Scientist: This site mixes acidic side chains with exposed hydrophobic ones, so an antibody has to satisfy charge and cover greasy surface at once. The target is a colicin D immunity protein domain-containing protein from the Chryseobacterium group.

The target sequence is: MNITRRELINICNRFLDDKISKEEIIHFATSVMFDDEDKYECEDEIVEEILAQWDNVHTQSKINTNSIKLLRNALLKMEL

The starting Fv is: VH: QVQLLESGAELARPGASVKLSCKASGYKGTLPVMQWVRQRPGQGLEWIGAINARKGLTRYSQKFKGKATLTADTSSSTASMQLSSLASEDSAVYYCARITEKDSYWGQGTSVTVSS VL: DIQMTQSPSSLSASLGGKVTITCKANQDISNYVAWYQHKPGKGPRLLIYYASDLQSGISSRFSGSGSGRDYSFSISNLEPEDAATYYCLQHIYYTKTFGGGTKLEIK

Folding the sequences together gives this model.
Amino acid sequence: MNITRRELINICNRFLDDKISKEEIIHFATSVMFDDEDKYECEDEIVEEILAQWDNVHTQSKINTNSIKLLRNALLKMEL
Amino acid sequence: QVQLLESGAELARPGASVKLSCKASGYKGTLPVMQWVRQRPGQGLEWIGAINARKGLTRYSQKFKGKATLTADTSSSTASMQLSSLASEDSAVYYCARITEKDSYWGQGTSVTVSS
Amino acid sequence: DIQMTQSPSSLSASLGGKVTITCKANQDISNYVAWYQHKPGKGPRLLIYYASDLQSGISSRFSGSGSGRDYSFSISNLEPEDAATYYCLQHIYYTKTFGGGTKLEIK
Repeated sequence: MNITRRELINICNRFLDDKISKEEIIHFATSVMFDDEDKYECEDEIVEEILAQWDNVHTQSKINTNSIKLLRNALLKMEL
Repeated sequence: QVQLLESGAELARPGASVKLSCKASGYKGTLPVMQWVRQRPGQGLEWIGAINARKGLTRYSQKFKGKATLTADTSSSTASMQLSSLASEDSAVYYCARITEKDSYWGQGTSVTVSS
Repeated sequence: DIQMTQSPSSLSASLGGKVTITCKANQDISNYVAWYQHKPGKGPRLLIYYASDLQSGISSRFSGSGSGRDYSFSISNLEPEDAATYYCLQHIYYTKTFGGGTKLEIK
């Protein structure tokens, strides 16, 4: 599975719609960052940096409604 | 399946360092994410840390930051852990492991004894 | 790091009986908990993953349940080979945490 800016936008939208939890976002980020089975591909440095922040106990407070909305909007502008 | 072969037993004095190794075989592609766990005598299992050699990433339990240093050499299929400033509390069996959500593979364990 | 409080620390039970072991996390771990069996001289063996999913090749006498912060592990119809130390493991984050372990003796 290729982890693109579009995939992160989808994850952000699902969080904002209460379809996934903060804990599920963190676990997804951990799964991608520590994947050793070629389940995930991530070639985008911006995406990798966002995943690294989600996979960090010191920055998990940034997984909240306001911050995720700002991130989603920033990603959407980059896709233009 | 993945097989993990650990280095032999270590005897060290307080304040010394030791380097444990774990050779992986039976995997496809790049070296798997390698994890380390210890068990002190009469105590439970303690997760130490993990290394993803492909991505150059390491993670440590807070307790083992500054105590353990994880490295890997993909050309030799070997992960290593250096334990520094050894104390009697570091006497334990040390396991290398590949722990995934649905599987686990463990080495046979390496005994480290720290005595004066 | 997430704390995992496992109870009891030891127990003794009879052949054919049933035992239950619990783990409590200090935060919601969304079922990212596994249960391991550890016997002397062997590496730990995965029994249950994702709170309740039985690992391939593991007897259905082993079961797991729970949600949120509270998780349970049970062994039914106890056999002599079940004597071991059992651990829960949280794996929601990059750092993992074992529970303190439960030593099971079969009397």

What does the antibody have to work with?

Colleague: Numbering each chain sequentially, the target offers a helical stretch bearing E23, I26, H27, M33 and F34, then an acidic loop from D35 to D38. VH covers M33, F34 and the loop, while VL lies along E23 to H27. All the structures and binding effects here are computed predictions, and none is a measurement.

Scientist: Is a mutant with VH E101R and VL I92V likely to gain or lose affinity?

Colleague: Likely to lose it. Originally, VH E101 in CDR-H3 hydrogen-bonds to target H27, while VL I92 in CDR-L3 touches E23 and bonds to H27 through its backbone. The mutant cannot be placed reliably, so its contacts are unknown. Reversing a charge beside H27 is a plausible problem, but this pair doesn't separate the mutations. The starting design remains the incumbent, our best so far.

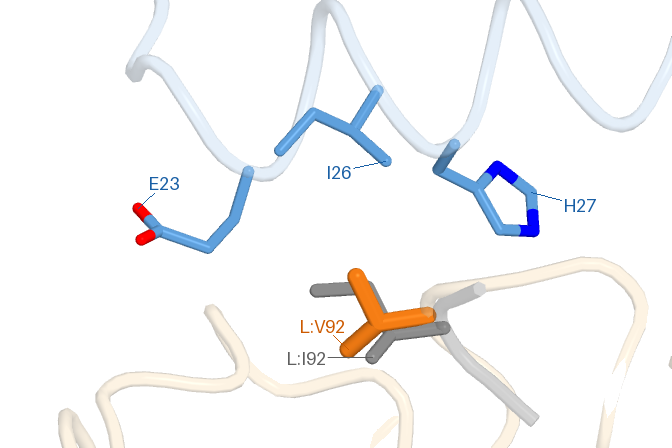
VL I92V near target E23, I26 and H27, with the old side chain gray, the new one orange and target residues blue. The close-ups each come from a single predicted structure, whose polar contacts are dashed; the text follows the consensus of the predictions, so the two can differ.

Scientist: Is binding impaired by VL Y93L?

Colleague: No, it's predicted to be preserved. Leucine keeps the tyrosine's contact with target I26 but cannot make its hydrogen bond to Q60, which suggests that bond is dispensable. With no gain, the incumbent stays.

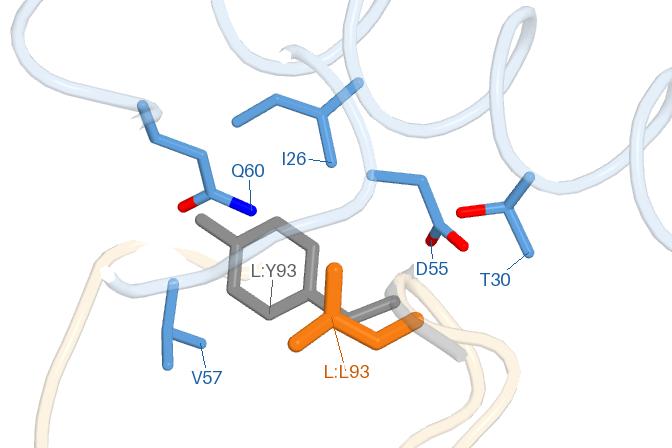
VL Y93L with target I26, T30, V57 and Q60.

Scientist: Is the VH P32L mutant a stronger binder than the incumbent?

Colleague: No, it's modelled as equivalent. This CDR-H1 proline only grazes target D36, and leucine finds no lasting partner. Nearby, VH V33 loses its backbone bond to D36, while VH L31 reaches D38 and VH A50 meets F34. The changes appear to cancel, and proline stays.

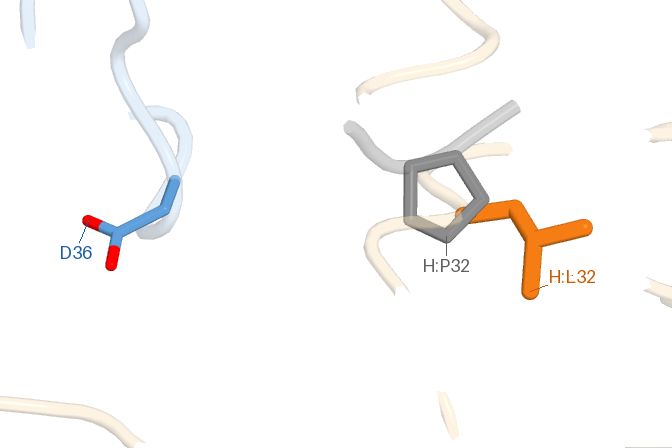
VH P32L beside target D36.

Scientist: How would you characterise VL Y32F with VL T95P?

Colleague: Predicted binding is unchanged. Phenylalanine in CDR-L1 rests against target H27 as tyrosine does, and neither residue at VL 95 holds a contact. The pose shifts, with VH R54 gaining a salt bridge to D35 and VH V33 losing its bond to D36. Neither mutation is kept.

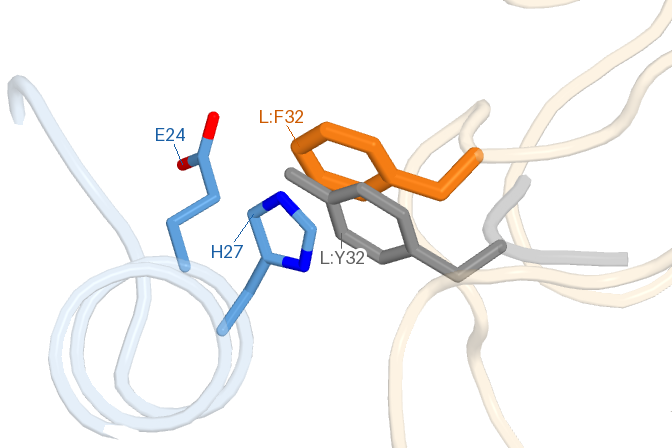
VL Y32F with target E24 and H27.

Scientist: Compared with the incumbent, does VH E101D improve binding?

Colleague: Yes, predicted binding improves. Both acids hydrogen-bond to target H27, so the contacts alone don't explain it. Aspartate is a methylene shorter and may hold its carboxylate in place with less flexibility to give up. This mutant becomes the incumbent.

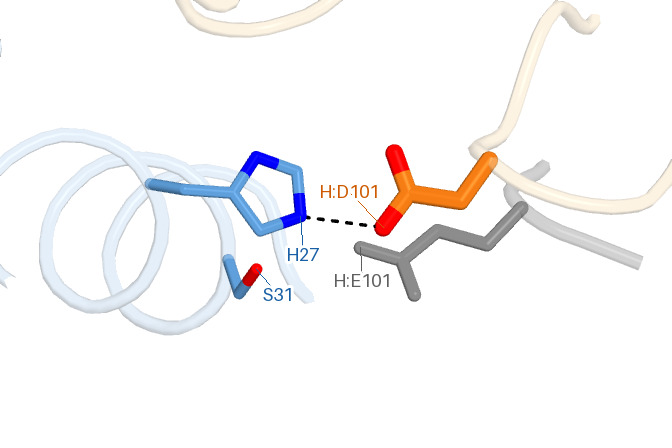
VH E101D with target H27 and S31.

Scientist: Is binding worse or better with VH N52Y and VH K55R?

Colleague: Better, by prediction. In CDR-H2, asparagine touches target F34 and bonds to the M33 backbone, whereas tyrosine spreads across F34, D35 and D36 and bonds to the D35 backbone. Arginine keeps lysine's bond to the V32 backbone, adds one to the M33 backbone and lies against that residue.

Some VL contacts with E23 and Q60 disappear. Broader coverage by VH probably outweighs that, though the credit belongs to the pair. Both mutations carry forward.

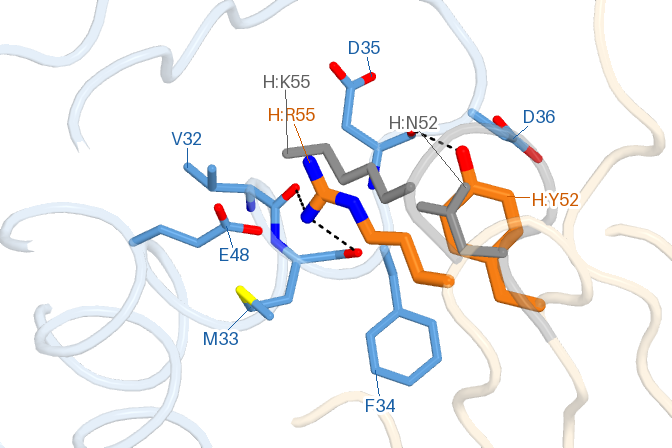
VH N52Y and VH K55R along target V32 to D36.

Scientist: Is VL I92V on its own likely to gain or lose affinity?

Colleague: Likely to gain. Valine retains isoleucine's contact with target E23 and its backbone bond to H27, and also meets I26. VL S30 now bonds to S21, VL Y32 reaches E24, and VH T30 touches D36. Perhaps the smaller side chain lets the antibody settle closer.

Valine joins the incumbent. That casts suspicion on VH E101R in the earlier pair, although the background has since changed.

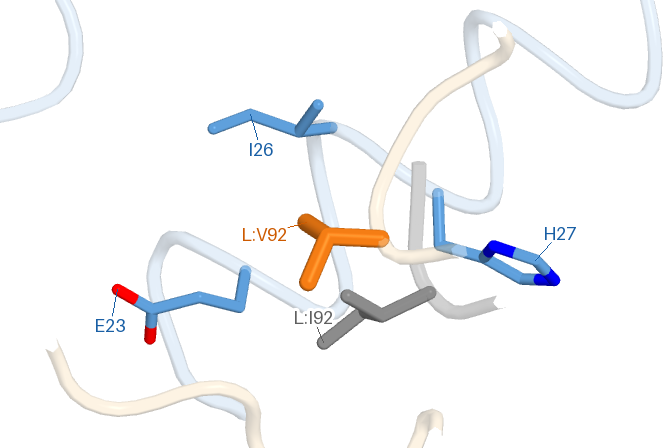
VL I92V with target E23, I26 and H27.

Scientist: Does VH R54K impair binding?

Colleague: No, the prediction is that it's preserved. Lysine forms the same salt bridge to target D38 as arginine, so either positive group seems to serve at this edge of the acidic loop. The incumbent keeps arginine.

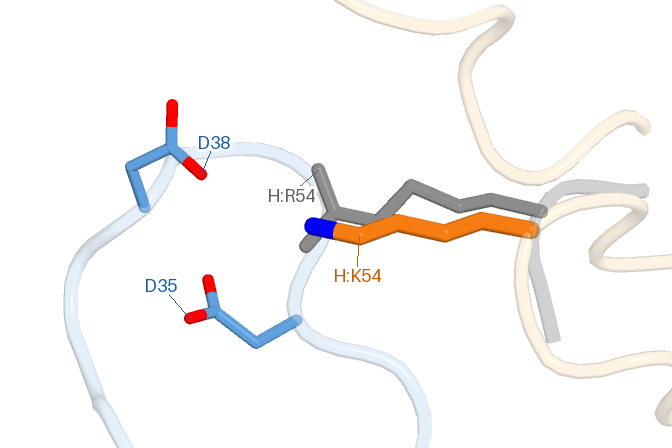
VH R54K with target D35 and D38.

Scientist: Does VL Y32F alone make a stronger binder than the incumbent?

Colleague: No, an equivalent one in the predictions. Phenylalanine keeps tyrosine's contacts with target E24 and H27 and adds E23. The ring apparently does the work, with little need for the hydroxyl. Tyrosine stays.

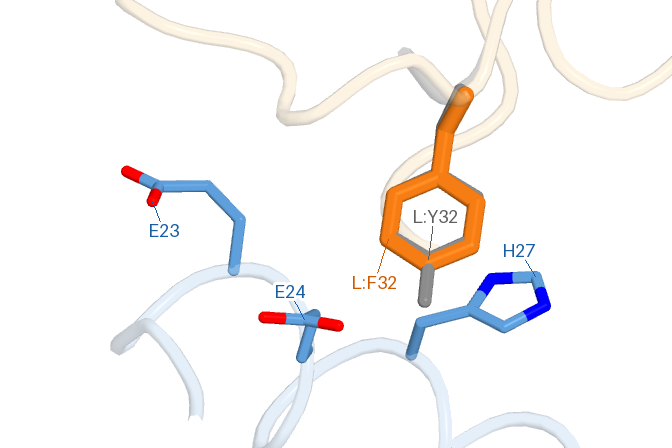
VL Y32F with target E23, E24 and H27.

Scientist: What is the binding outcome of VL Y94K?

Colleague: Impaired binding is predicted. This CDR-L3 tyrosine lies against target F34 and bonds to T30 through its backbone. Lysine still touches both, but that bond is gone. A flexible, charged chain is probably a poorer partner for F34 than an aromatic ring, even on an acidic target. The mutation is dropped.

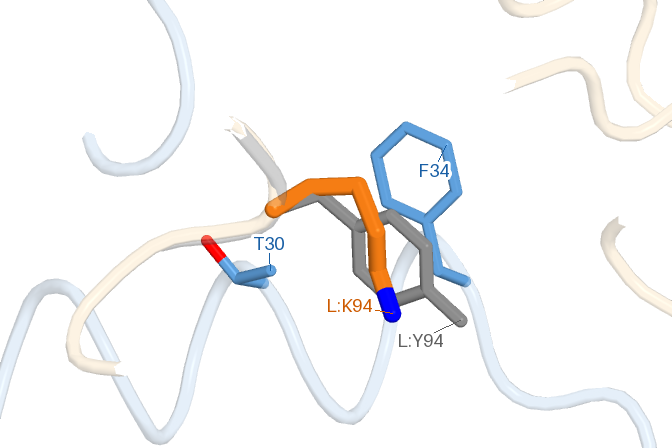
VL Y94K with target T30 and F34.

Scientist: Against the incumbent, does VL Y32N improve binding?

Colleague: No, predicted binding declines sharply. Asparagine still touches target H27 but loses tyrosine's contact with E24. A small amide presumably cannot replace the broad face of a ring. VL Y94 also loses its bond to T30, but that happens harmlessly with phenylalanine, so it is an unlikely explanation. Tyrosine remains.

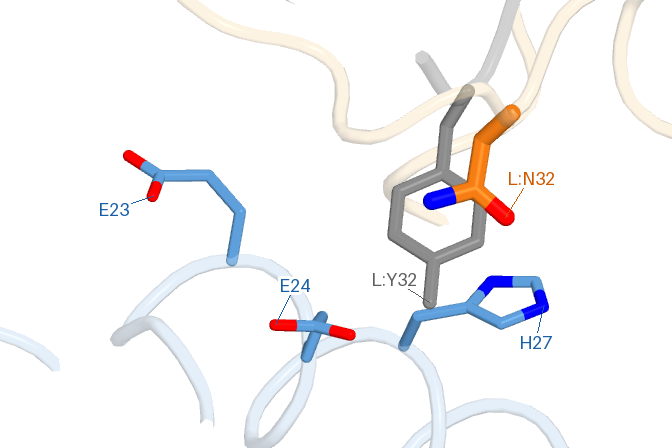
VL Y32N with target E23, E24 and H27.

Scientist: Is binding worse or better with VH P32R?

Colleague: Much worse, as modelled. Where proline just brushes target D36, arginine makes a salt bridge to D38. However, VH V33 loses its backbone bond to D36, VH T30 loses contact with D36, and VH Y52 loses its bond to the D35 backbone.

Leucine also cost the V33 bond, without harm, in a design lacking Y52. So I infer that arginine upsets the wider fit around the acidic loop, which its salt bridge cannot repay. Proline stays.

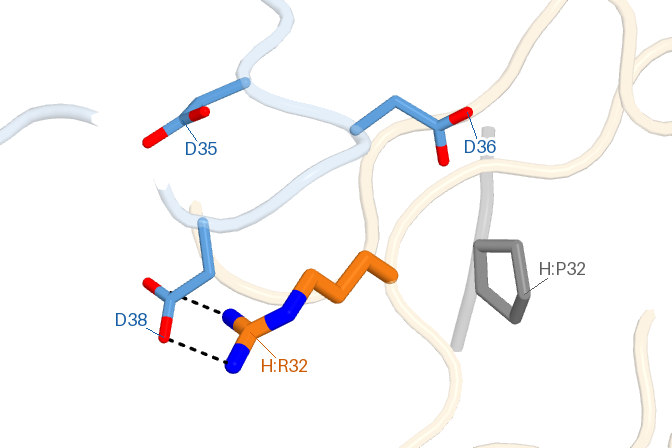
VH P32R with target D35, D36 and D38.

Scientist: Would you expect VL Y32W to gain or lose affinity?

Colleague: It's expected to lose affinity, though less than with asparagine. Tryptophan keeps the contact with target H27 but gives up E24. Being aromatic seems insufficient: the single ring of tyrosine or phenylalanine spans both residues, while the larger indole may not seat as well. The incumbent stands.

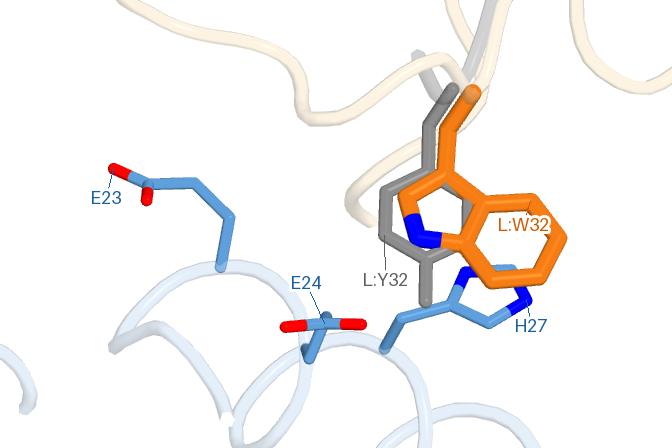
VL Y32W with target E23, E24 and H27.

Scientist: Is binding impaired by VL H91M with VL Y93N?

Colleague: No, computed binding is preserved. VL 91 bonds to target H27 through its backbone, which methionine does as readily as histidine. At VL 93, tyrosine's contacts with I26 and V57 give way to glancing ones with I26, T30 and Q60. Together with the leucine mutant, this suggests VL 93 is tolerant, though the paired mutations could offset each other. Neither is kept.

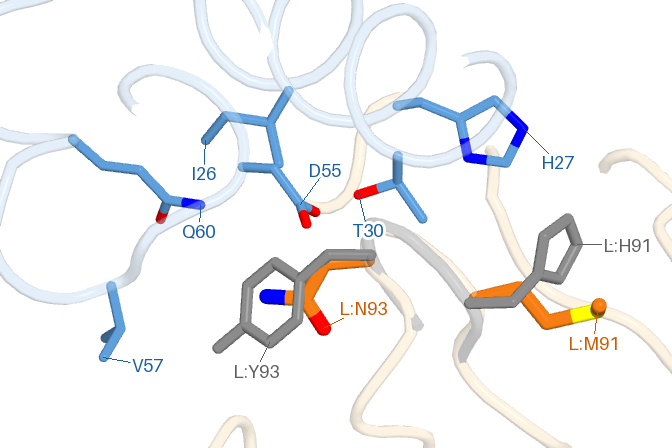
VL Y93N and VL H91M near target I26, H27, T30, V57 and Q60.

Scientist: Is a mutant with VH Y52N and VL S30A a stronger binder than the incumbent?

Colleague: No, it's predicted to be far weaker. Asparagine returns to target F34 and the M33 backbone, abandoning tyrosine's hold on D35 and D36, and VH R55 loses its bond to V32. In CDR-L1, alanine touches E23 but lacks the hydroxyl for serine's bonds to S21 and E23. Both chains give something up, so the blame cannot be apportioned. Both mutations are dropped.

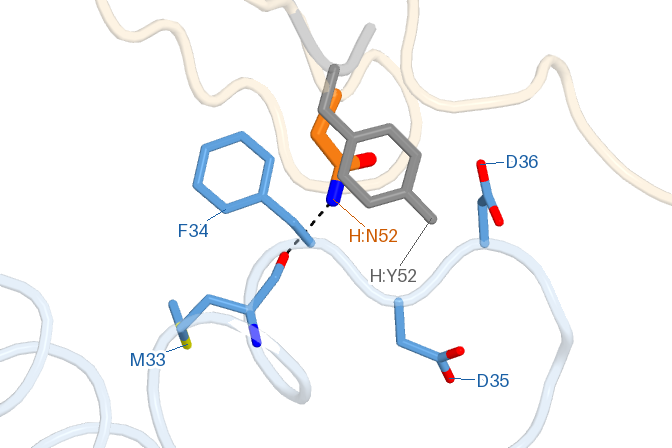
VH Y52N with target M33, F34, D35 and D36.

Scientist: How would you characterise VH Y52T?

Colleague: The prediction is impaired binding. Threonine retains only the contact with target F34. VH R54 picks up a salt bridge and a hydrogen bond to D35, and VH R55 pairs with E48, yet these don't make up the loss. This single mutation supports the idea that tyrosine's reach from F34 into the acidic loop matters, and tyrosine stays.

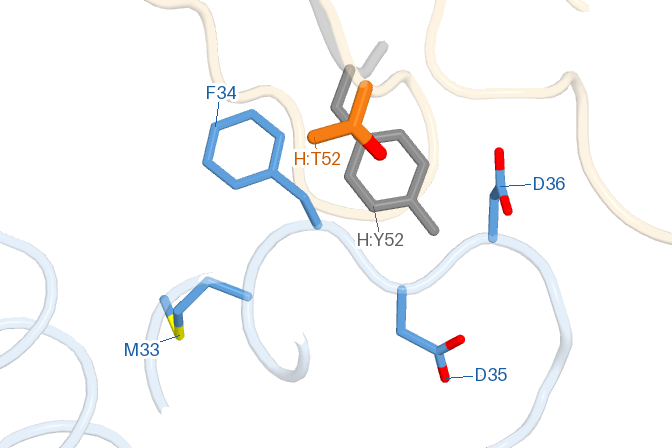
VH Y52T with target M33, F34, D35 and D36.

Scientist: Compared with the incumbent, do VH D101E and VL V92I together improve binding?

Colleague: No, modelled binding declines. Both positions keep their bonds to target H27, but isoleucine loses valine's contact with I26, and VL S30 loses its bond to S21. These reversions undo mutations that each helped separately, consistent with shorter side chains fitting better around H27. The incumbent holds.

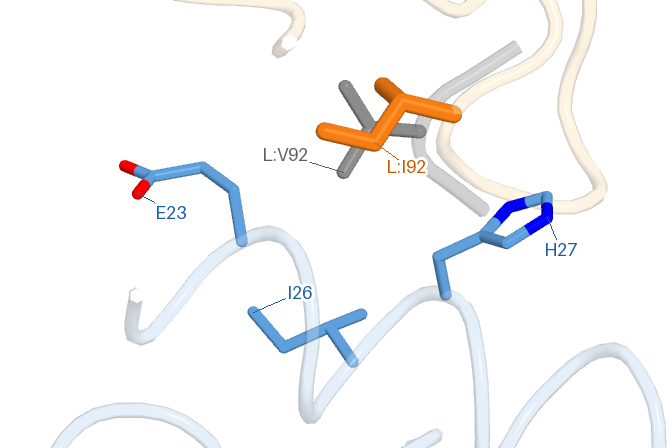
VL V92I with target E23, I26 and H27.

Scientist: Which design comes out best overall?

Colleague: The one carrying VH N52Y, K55R and E101D with VL I92V. It is predicted to bind far better than the start, and its interface is modelled with confidence.

Its sequence is: VH: QVQLLESGAELARPGASVKLSCKASGYKGTLPVMQWVRQRPGQGLEWIGAIYARRGLTRYSQKFKGKATLTADTSSSTASMQLSSLASEDSAVYYCARITDKDSYWGQGTSVTVSS VL: DIQMTQSPSSLSASLGGKVTITCKANQDISNYVAWYQHKPGKGPRLLIYYASDLQSGISSRFSGSGSGRDYSFSISNLEPEDAATYYCLQHVYYTKTFGGGTKLEIK

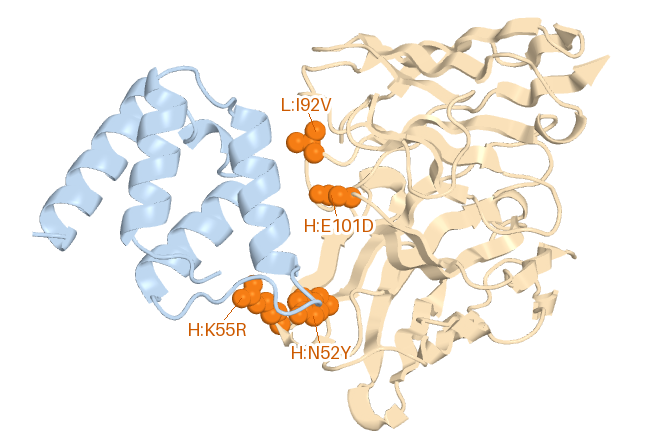
The final complex, with the target pale blue, the binder pale orange and side chains that differ from the start as orange spheres.

Scientist: So what does this target want from a binder?

Colleague: Around target H27, the predictions favor a short acid at VH 101, a compact valine at VL 92, and tyrosine or phenylalanine at VL 32. Around target F34, they favor tyrosines at VH 52 and VL 94, with arginine at VH 55 bonding to the neighbouring backbone as part of the improved CDR-H2 pair.

The acidic loop pairs with arginine or lysine at VH 54 and with VH R98. The latter is never varied, nor are VH V33, L57 and R59, which surround F34, so their importance is inferred from contacts alone. VL 93, and perhaps VL 91, allow more freedom.

The predictions argue against shrinking VH 52, putting asparagine or tryptophan at VL 32, or adding positive charge merely because the target is acidic, as at VH 32, VL 94 and probably VH 101. They favor charge where it preserves the fit around H27, F34 and the acidic loop.